Reading a minibinder interface on TusD, one substitution at a time

The target is the sulfurtransferase complex subunit TusD from a Gammaproteobacteria bacterium, and the binder is a minibinder of 74 residues. The structures here are computer models, and the binding outcomes are likewise calculated from predicted interfaces; nothing has been measured in the laboratory.

Target sequence: MTTFVCINNLSDFSNDLESPKIFVKERLSGEKISGLFFYSNAVNEFLNEARLTEWLEYSLSEEIPVYACRNSLIKRNISEKINPLINVVGLGQLIEGVLNNNKTIVIGSL

Starting design: MSEKEKEEKEKEEKVRALRAALEEALELVKNNPEARAHLEEILSAPPDELYEKMRQFLEDIKSGKLPDSLPFKV

Computed backbone of the complex, before any changes:
């Protein structure tokens, strides 16, 4: 049983005490995660080096791909080359993830 | 929770994810009225139909039937 995670906003978690390391432990533990898809405002996470590092450490340790919506990055003037471990793709990959996994978790109110 | 209730809740989360993706796509193509109209038509579908419409939509993306201006390339 696999779960695809779609992340569109993390500003509701702007408390500095909820780092990505804590976030994944508190909200994603117990799930077999197939991917983390960042889009919309959530791509702003990639501008915080410390936060991005924690997301990518989780990604590497659990072998979970990290995706980012190309057009969301462009709209916010974020380089597609900000980190080679981020798979920059279109929203088609999000749709595929939702349809091809047993569960979906949505983070954010979009 | 019964198996039926669990399946329904999981489907609701998928529908929520698909709607969020379409809303983001609408924002990304706001200057293209034909693209907007297409996405708005899909968004108007009831939840039971949205899941299947998105499955067909994904097949169209993979077969190259959608305009390049839409933000759905994999």
């Amino acid at each position: 049983m696999t779960t695809f995670v779609c992340i569109n906003n993390l500003s509701d978690f702007s408390n500095d005490l909820e780092s990505p390391k804590i976030f994944v432990k508190e909200r994603l533990s117990g799930e077999k995660i197939s991917g983390l898809f960042f889009y919309s405002n959530a791509v702003n996470e990639f501008l915080n080096e410390a936060r991005l590092t924690e997301w990518l450490e989780y990604s590497l340790s659990e072998e979970i791909p990290v995706y980012a919506c190309r057009n969301s990055l462009i709209k916010r003037n974020i380089s597609e080359k900000i980190n080679p471990l981020i798979n920059v793709v279109g929203l088609g990959q999000l749709i595929e993830g939702v349809l091809n996994n047993n569960k979906t978790i949505v983070i954010g109110s979009l | 929770m019964s198996e039926k209730e669990k399946e329904e809740k999981e489907k609701e989360e998928k529908v929520r994810a698909l709607r969020a993706a379409l809303e983001e796509a609408l924002e990304l193509v706001k200057n293209n009225p034909e693209a907007r109209a297409h996405l708005e038509e899909i968004l108007s579908a009831p939840p039971d139909e949205l899941y299947e419409k998105m499955r067909q939509f994904l097949e169209d993306i993979k077969s190259g039937k959608l305009p390049d201006s839409l933000p759905f390339k994999v």

In the model, the binder lays two of its helices, helix 1 and helix 3, and its C-terminal tail against the target. The target's helix from Leu91 to Asn100 lies at the center of the site. Binder residues Leu18, Met54, Phe57 and Leu58 gather around target Ile95, while Tyr51 rests on target Leu99. Charged binder residues work around this greasy center: Glu27 pairs with target Lys75, and Lys62 with target Glu96. At the tail, binder Phe72 covers target Leu91, Gly92 and Ile95, and the backbone of residues 71 to 73 bonds to the target's backbone. Each round below tests one substitution against the baseline, meaning the best design so far. The baseline changes only when predicted affinity rises.

The first round makes the substitution A21W in the middle of helix 1, and predicted affinity falls. Ala21 is a small residue resting against target Leu94. Trp21 reaches more of the target, touching Tyr39, Leu91 and Leu94, but binder Glu10 loses Lys103 and Leu58 loses Leu99. The likely reason is size: the large ring seems to cost more in the surrounding fit than it earns.

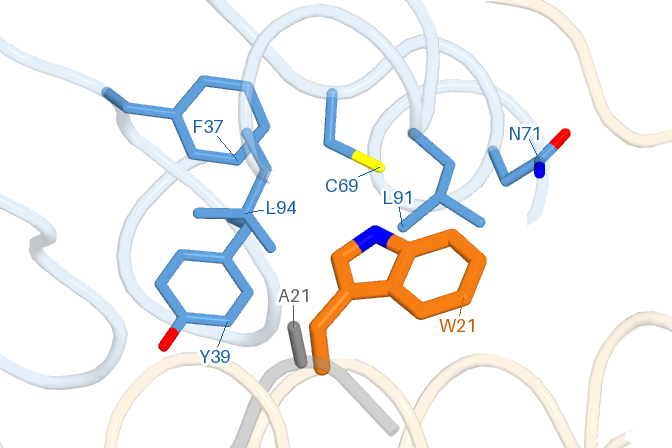
Close-up of A21W, with the old side chain in gray, the new one in orange and target residues including Tyr39, Leu91 and Leu94 in blue. These views use one predicted model apiece and draw its polar contacts as dashes; the description keeps to bonds found in a majority of the models.

The baseline is still the starting design when F72H changes the tail. Predicted affinity falls. Phe72 covers target Leu91, Gly92 and Ile95 and shares a backbone bond with Gly92; His72 keeps no lasting contact with the target. A more polar ring is probably a poorer match for this largely nonpolar patch.

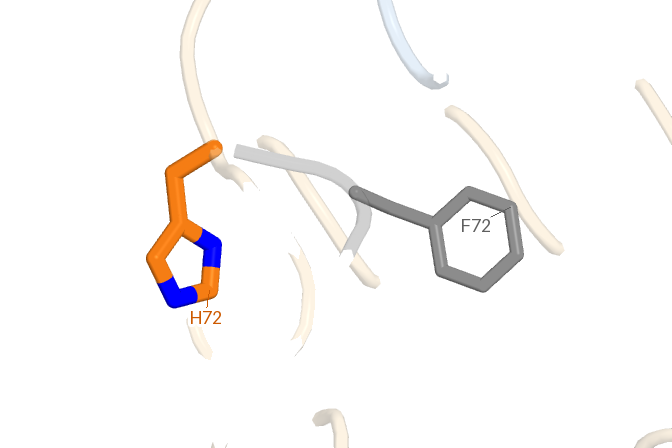
Close-up of F72H, with the old binder laid onto the new pose and no target residue close enough to be drawn.

At the same position, F72E also lowers predicted affinity. Glu72 gives up all of Phe72's contacts and only grazes target Ile74. The whole binder shifts in the model, and Arg16 loses its contacts with target Val106 and Gly108. A negative charge is presumably even less at home than histidine where a greasy ring had been.

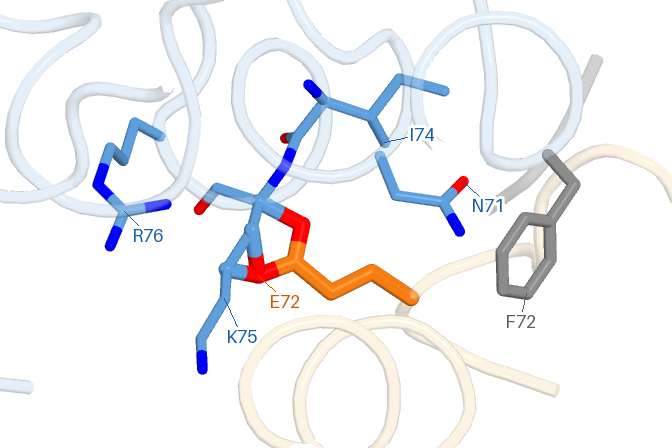
Close-up of F72E, with the old binder laid onto the new pose, near target Asn71, Ile74, Lys75 and Arg76.

Attention moves to helix 3 with M54E, and predicted affinity falls sharply. In the baseline, Met54 sits against target Ile95. The model gives no reliable placement for the Glu54 variant, so its contacts cannot be read. A charge facing a nonpolar isoleucine is a plausible cause.

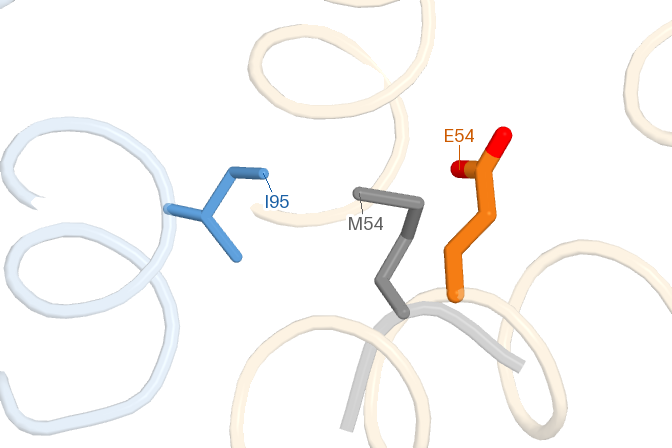
Close-up of M54E, with the variant laid onto the earlier design's pose, beside target Ile95.

A25S is a small change on helix 1, and predicted affinity falls. Both Ala25 and Ser25 only skim target Leu91, so the direct contact is much the same. Nearby, Glu24 loses its contact with Tyr39, and Phe72 loses Gly92. The added hydroxyl may simply suit the neighborhood of a leucine less well.

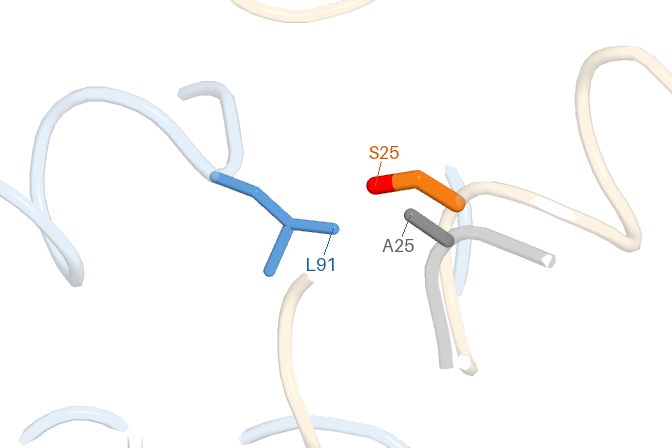
Close-up of A25S beside target Leu91.

With M54Y, position 54 receives a ring in place of a flexible chain, and predicted affinity falls sharply. Again Met54's contact with target Ile95 is the reference, and again the variant has no pose that can be trusted. Unlike glutamate, tyrosine carries no charge, so its bulk is the likelier problem here.

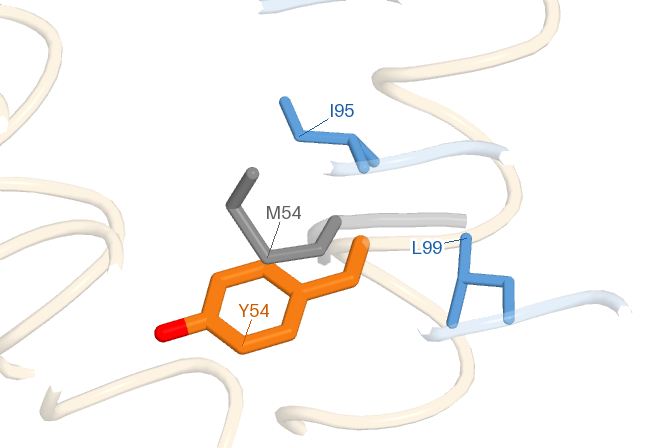
Close-up of M54Y, near target Ile95 and Leu99.

P71H alters the residue just before Phe72, and predicted affinity falls. Pro71 touches target Asn71 and shares a backbone bond with Leu91. His71 loses both and merely brushes Gly90 and Leu91. Proline's ring restricts the backbone, and losing that restraint may loosen the tail.

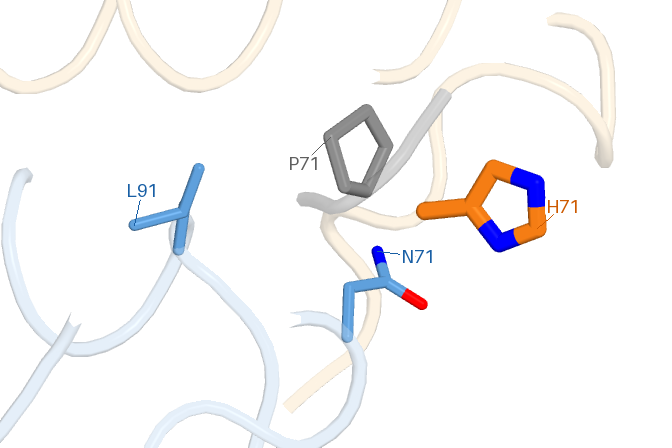
Close-up of P71H, with target Asn71 and Leu91.

In the next round, E10Q leaves predicted affinity about level, so the baseline stays as it is. Glu10, near the start of helix 1, lies against target Lys103. Gln10 keeps that contact and adds a side-chain hydrogen bond to the backbone of Thr104. The new bond may be offset by the loss of a negative charge beside lysine.

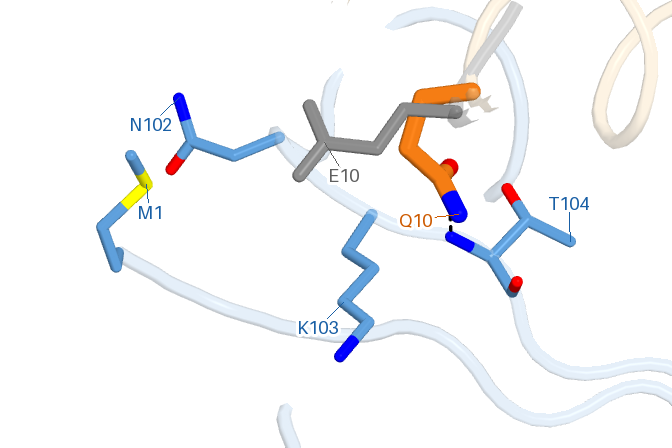
Close-up of E10Q, with target Met1, Asn102, Lys103 and Thr104.

A21G returns to position 21 with the smallest residue of all, and predicted affinity barely moves; the baseline is kept. Gly21 only brushes target Tyr39, Leu91 and Leu94. Glu24 gives up Tyr39, Ser40 and Leu91 but forms a salt bridge with Lys75, while the backbone of Ala17 gains a hydrogen bond to Tyr39. These gains and losses may roughly cancel.

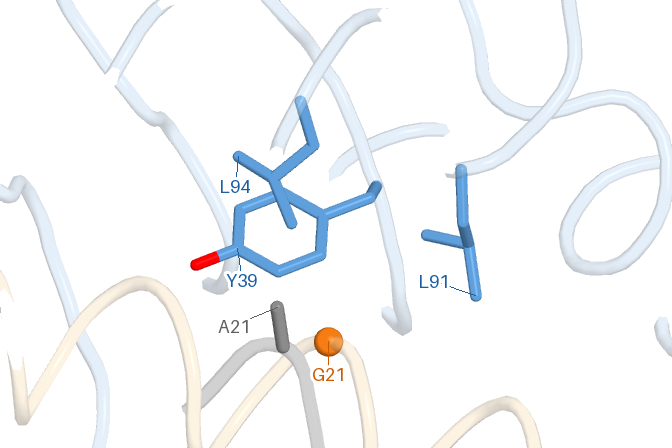
Close-up of A21G, with target Tyr39, Leu91 and Leu94.

Farther along helix 1, L28Y raises predicted affinity and becomes the new baseline. Leu28 rests on target Asn71 and the long chain of Lys75. Tyr28 keeps both, reaches Leu91, and forms hydrogen bonds with the side chain and backbone of Ser72. Tyrosine combines a broad ring with a polar hydroxyl, which probably suits this mixed patch better than a purely greasy chain.

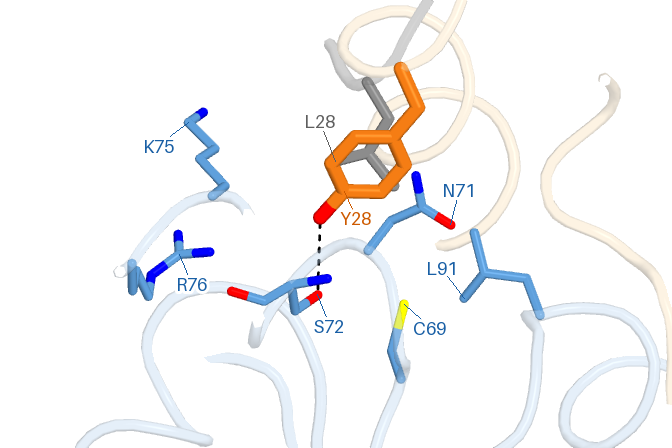
Close-up of L28Y, with target Cys69, Asn71, Ser72, Lys75, Arg76 and Leu91.

On the design carrying L28Y, the substitution A21L brings a sharp fall in predicted affinity. Leu21 touches target Leu91, Leu94 and Ile95, where Ala21 met only Leu94. Glu24, however, loses Leu91. More greasy contact does not help here, which again points to limited room at this position.

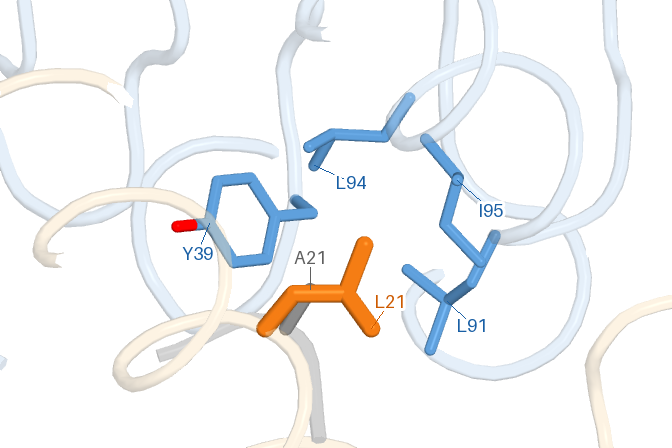
Close-up of A21L, with target Tyr39, Leu91, Leu94 and Ile95.

K62F, toward the end of helix 3, lowers predicted affinity. In this baseline Lys62 sits only loosely beside target Glu96, and Phe62 finds no lasting contact at all. Tyr28 also loses Lys75, and Val74 loses Gly92. An uncharged ring cannot offer the attraction that a positive lysine has for a nearby glutamate.

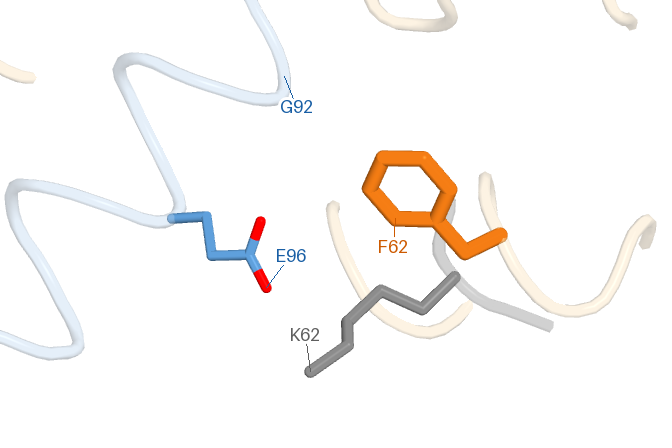
Close-up of K62F, with target Gly92 and Glu96.

The substitution E13F, on helix 1, raises predicted affinity, and the baseline now carries L28Y and E13F. Glu13 only grazes target Thr104 and Val106, whereas Phe13 settles against both and against Leu110. Binder Arg55 also gains contact with Leu99, including a hydrogen bond to its backbone. A large nonpolar ring is likely a better partner than a charge for this mostly nonpolar surface.

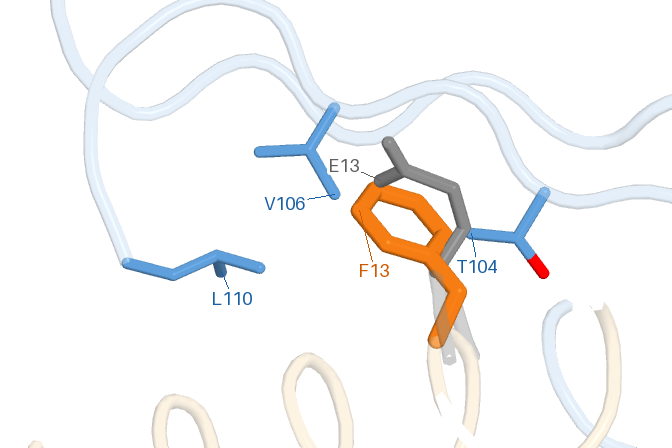
Close-up of E13F, with target Thr104, Val106 and Leu110.

Y51V trims a side chain on helix 3, and predicted affinity falls sharply. Tyr51 lies against target Leu99, which Val51 hardly reaches. The newly placed Phe13 also loses Thr104, Val106 and Leu110. Valine is probably too small to fill the space that tyrosine's ring occupies.

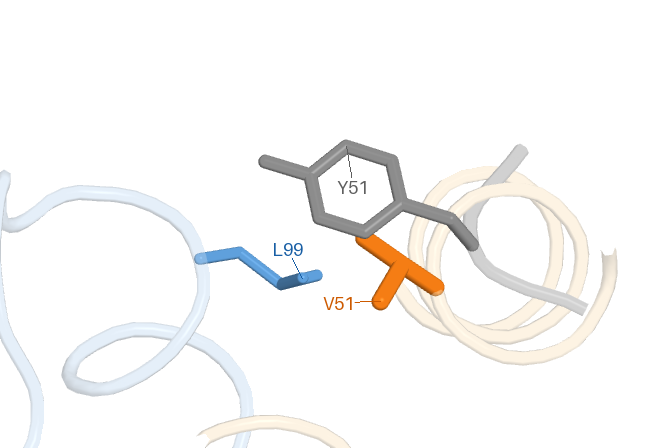
Close-up of Y51V beside target Leu99.

Position 62 is tested again with K62N, and predicted affinity falls. In the current baseline Lys62 forms a salt bridge with target Glu96; Asn62 makes no lasting contact. Asparagine is polar but shorter and uncharged, so polarity alone does not appear to replace lysine.

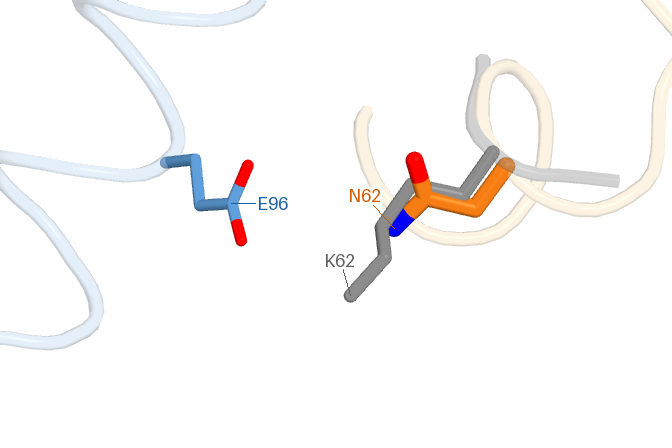
Close-up of K62N beside target Glu96.

E24D keeps the charge on helix 1 but shortens the side chain, and predicted affinity falls. Glu24 touches target Tyr39, Ser40 and Leu91 and hydrogen-bonds to Ser72. Asp24 only skims Tyr39. Since the charge is unchanged, the shorter reach is the likely cause.

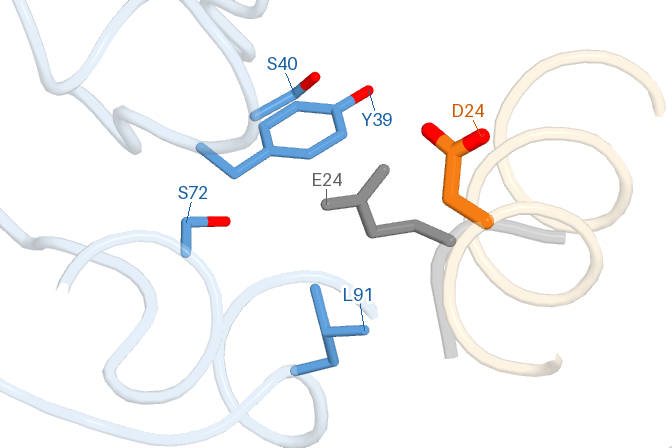
Close-up of E24D, with target Tyr39, Ser40, Ser72 and Leu91.

In the tail, P71I causes a sharp fall in predicted affinity. Pro71 shares a backbone bond with target Leu91 in this baseline; the Ile71 variant has no dependable pose, so the fate of that bond is unclear. As with histidine, the loss of proline's restraint on the backbone may matter.

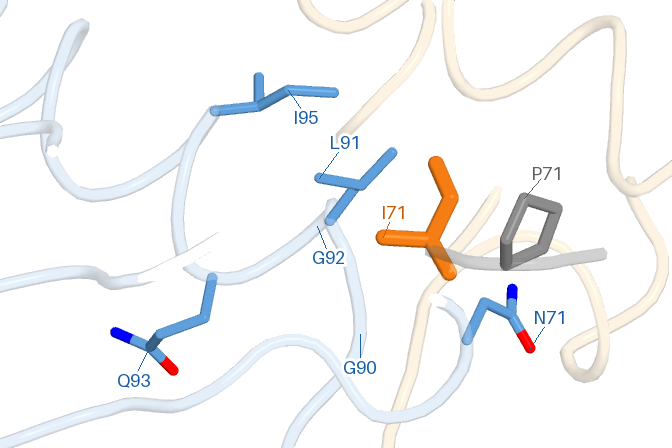
Close-up of P71I, with target Asn71, Gly90, Leu91, Gly92, Gln93 and Ile95.

E23R, on helix 1, raises predicted affinity and joins L28Y and E13F in the baseline. Glu23 has no lasting contact with the target, and Arg23 only brushes Leu110. Glu24 gains a hydrogen bond to Ser40, while Phe72 loses Gly92. These modest changes do not clearly explain the rise.

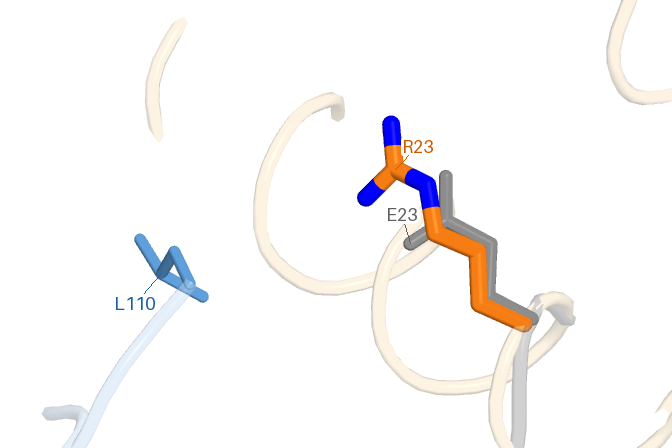
Close-up of E23R beside target Leu110.

The overall best design therefore carries three substitutions, E13F, E23R and L28Y, and its predicted affinity is far above that of the starting design.

Final design: MSEKEKEEKEKEFKVRALRAALREALEYVKNNPEARAHLEEILSAPPDELYEKMRQFLEDIKSGKLPDSLPFKV

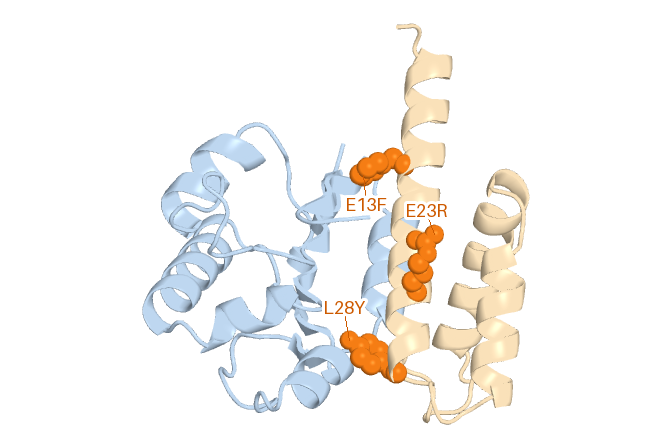
The whole final complex, with the target in pale blue, the binder in pale orange and the side chains that differ from the start shown as orange spheres.

What this target wants from a binder, so far as the predictions show, begins with a nonpolar core around target Leu91, Ile95 and Leu99. They favor phenylalanine at binder position 72, where histidine and glutamate both do worse; methionine at 54, where neither a charge nor a bulky ring is tolerated; and tyrosine rather than valine at 51. Position 21 calls for a small residue: alanine and glycine come out about even, while leucine and tryptophan lose ground despite touching more of the target. Contact alone is a poor guide where space is tight.

Around that core, the side chain should match its neighbors. Phenylalanine at 13 suits target Thr104, Val106 and Leu110, and tyrosine at 28 suits the mixed surface of Asn71, Ser72 and Lys75. Lysine at 62 is favored opposite Glu96, and glutamate at 24 has a reach that aspartate lacks. Proline at 71 is worth keeping ahead of Phe72, and alanine at 25 is preferred to serine. Position 10 accepts glutamate or glutamine about equally. Arginine at 23 is favored over glutamate, though the contacts leave the reason open. What the predictions advise against is placing polar or charged groups on the greasy core, crowding position 21, and shortening side chains that already reach a partner.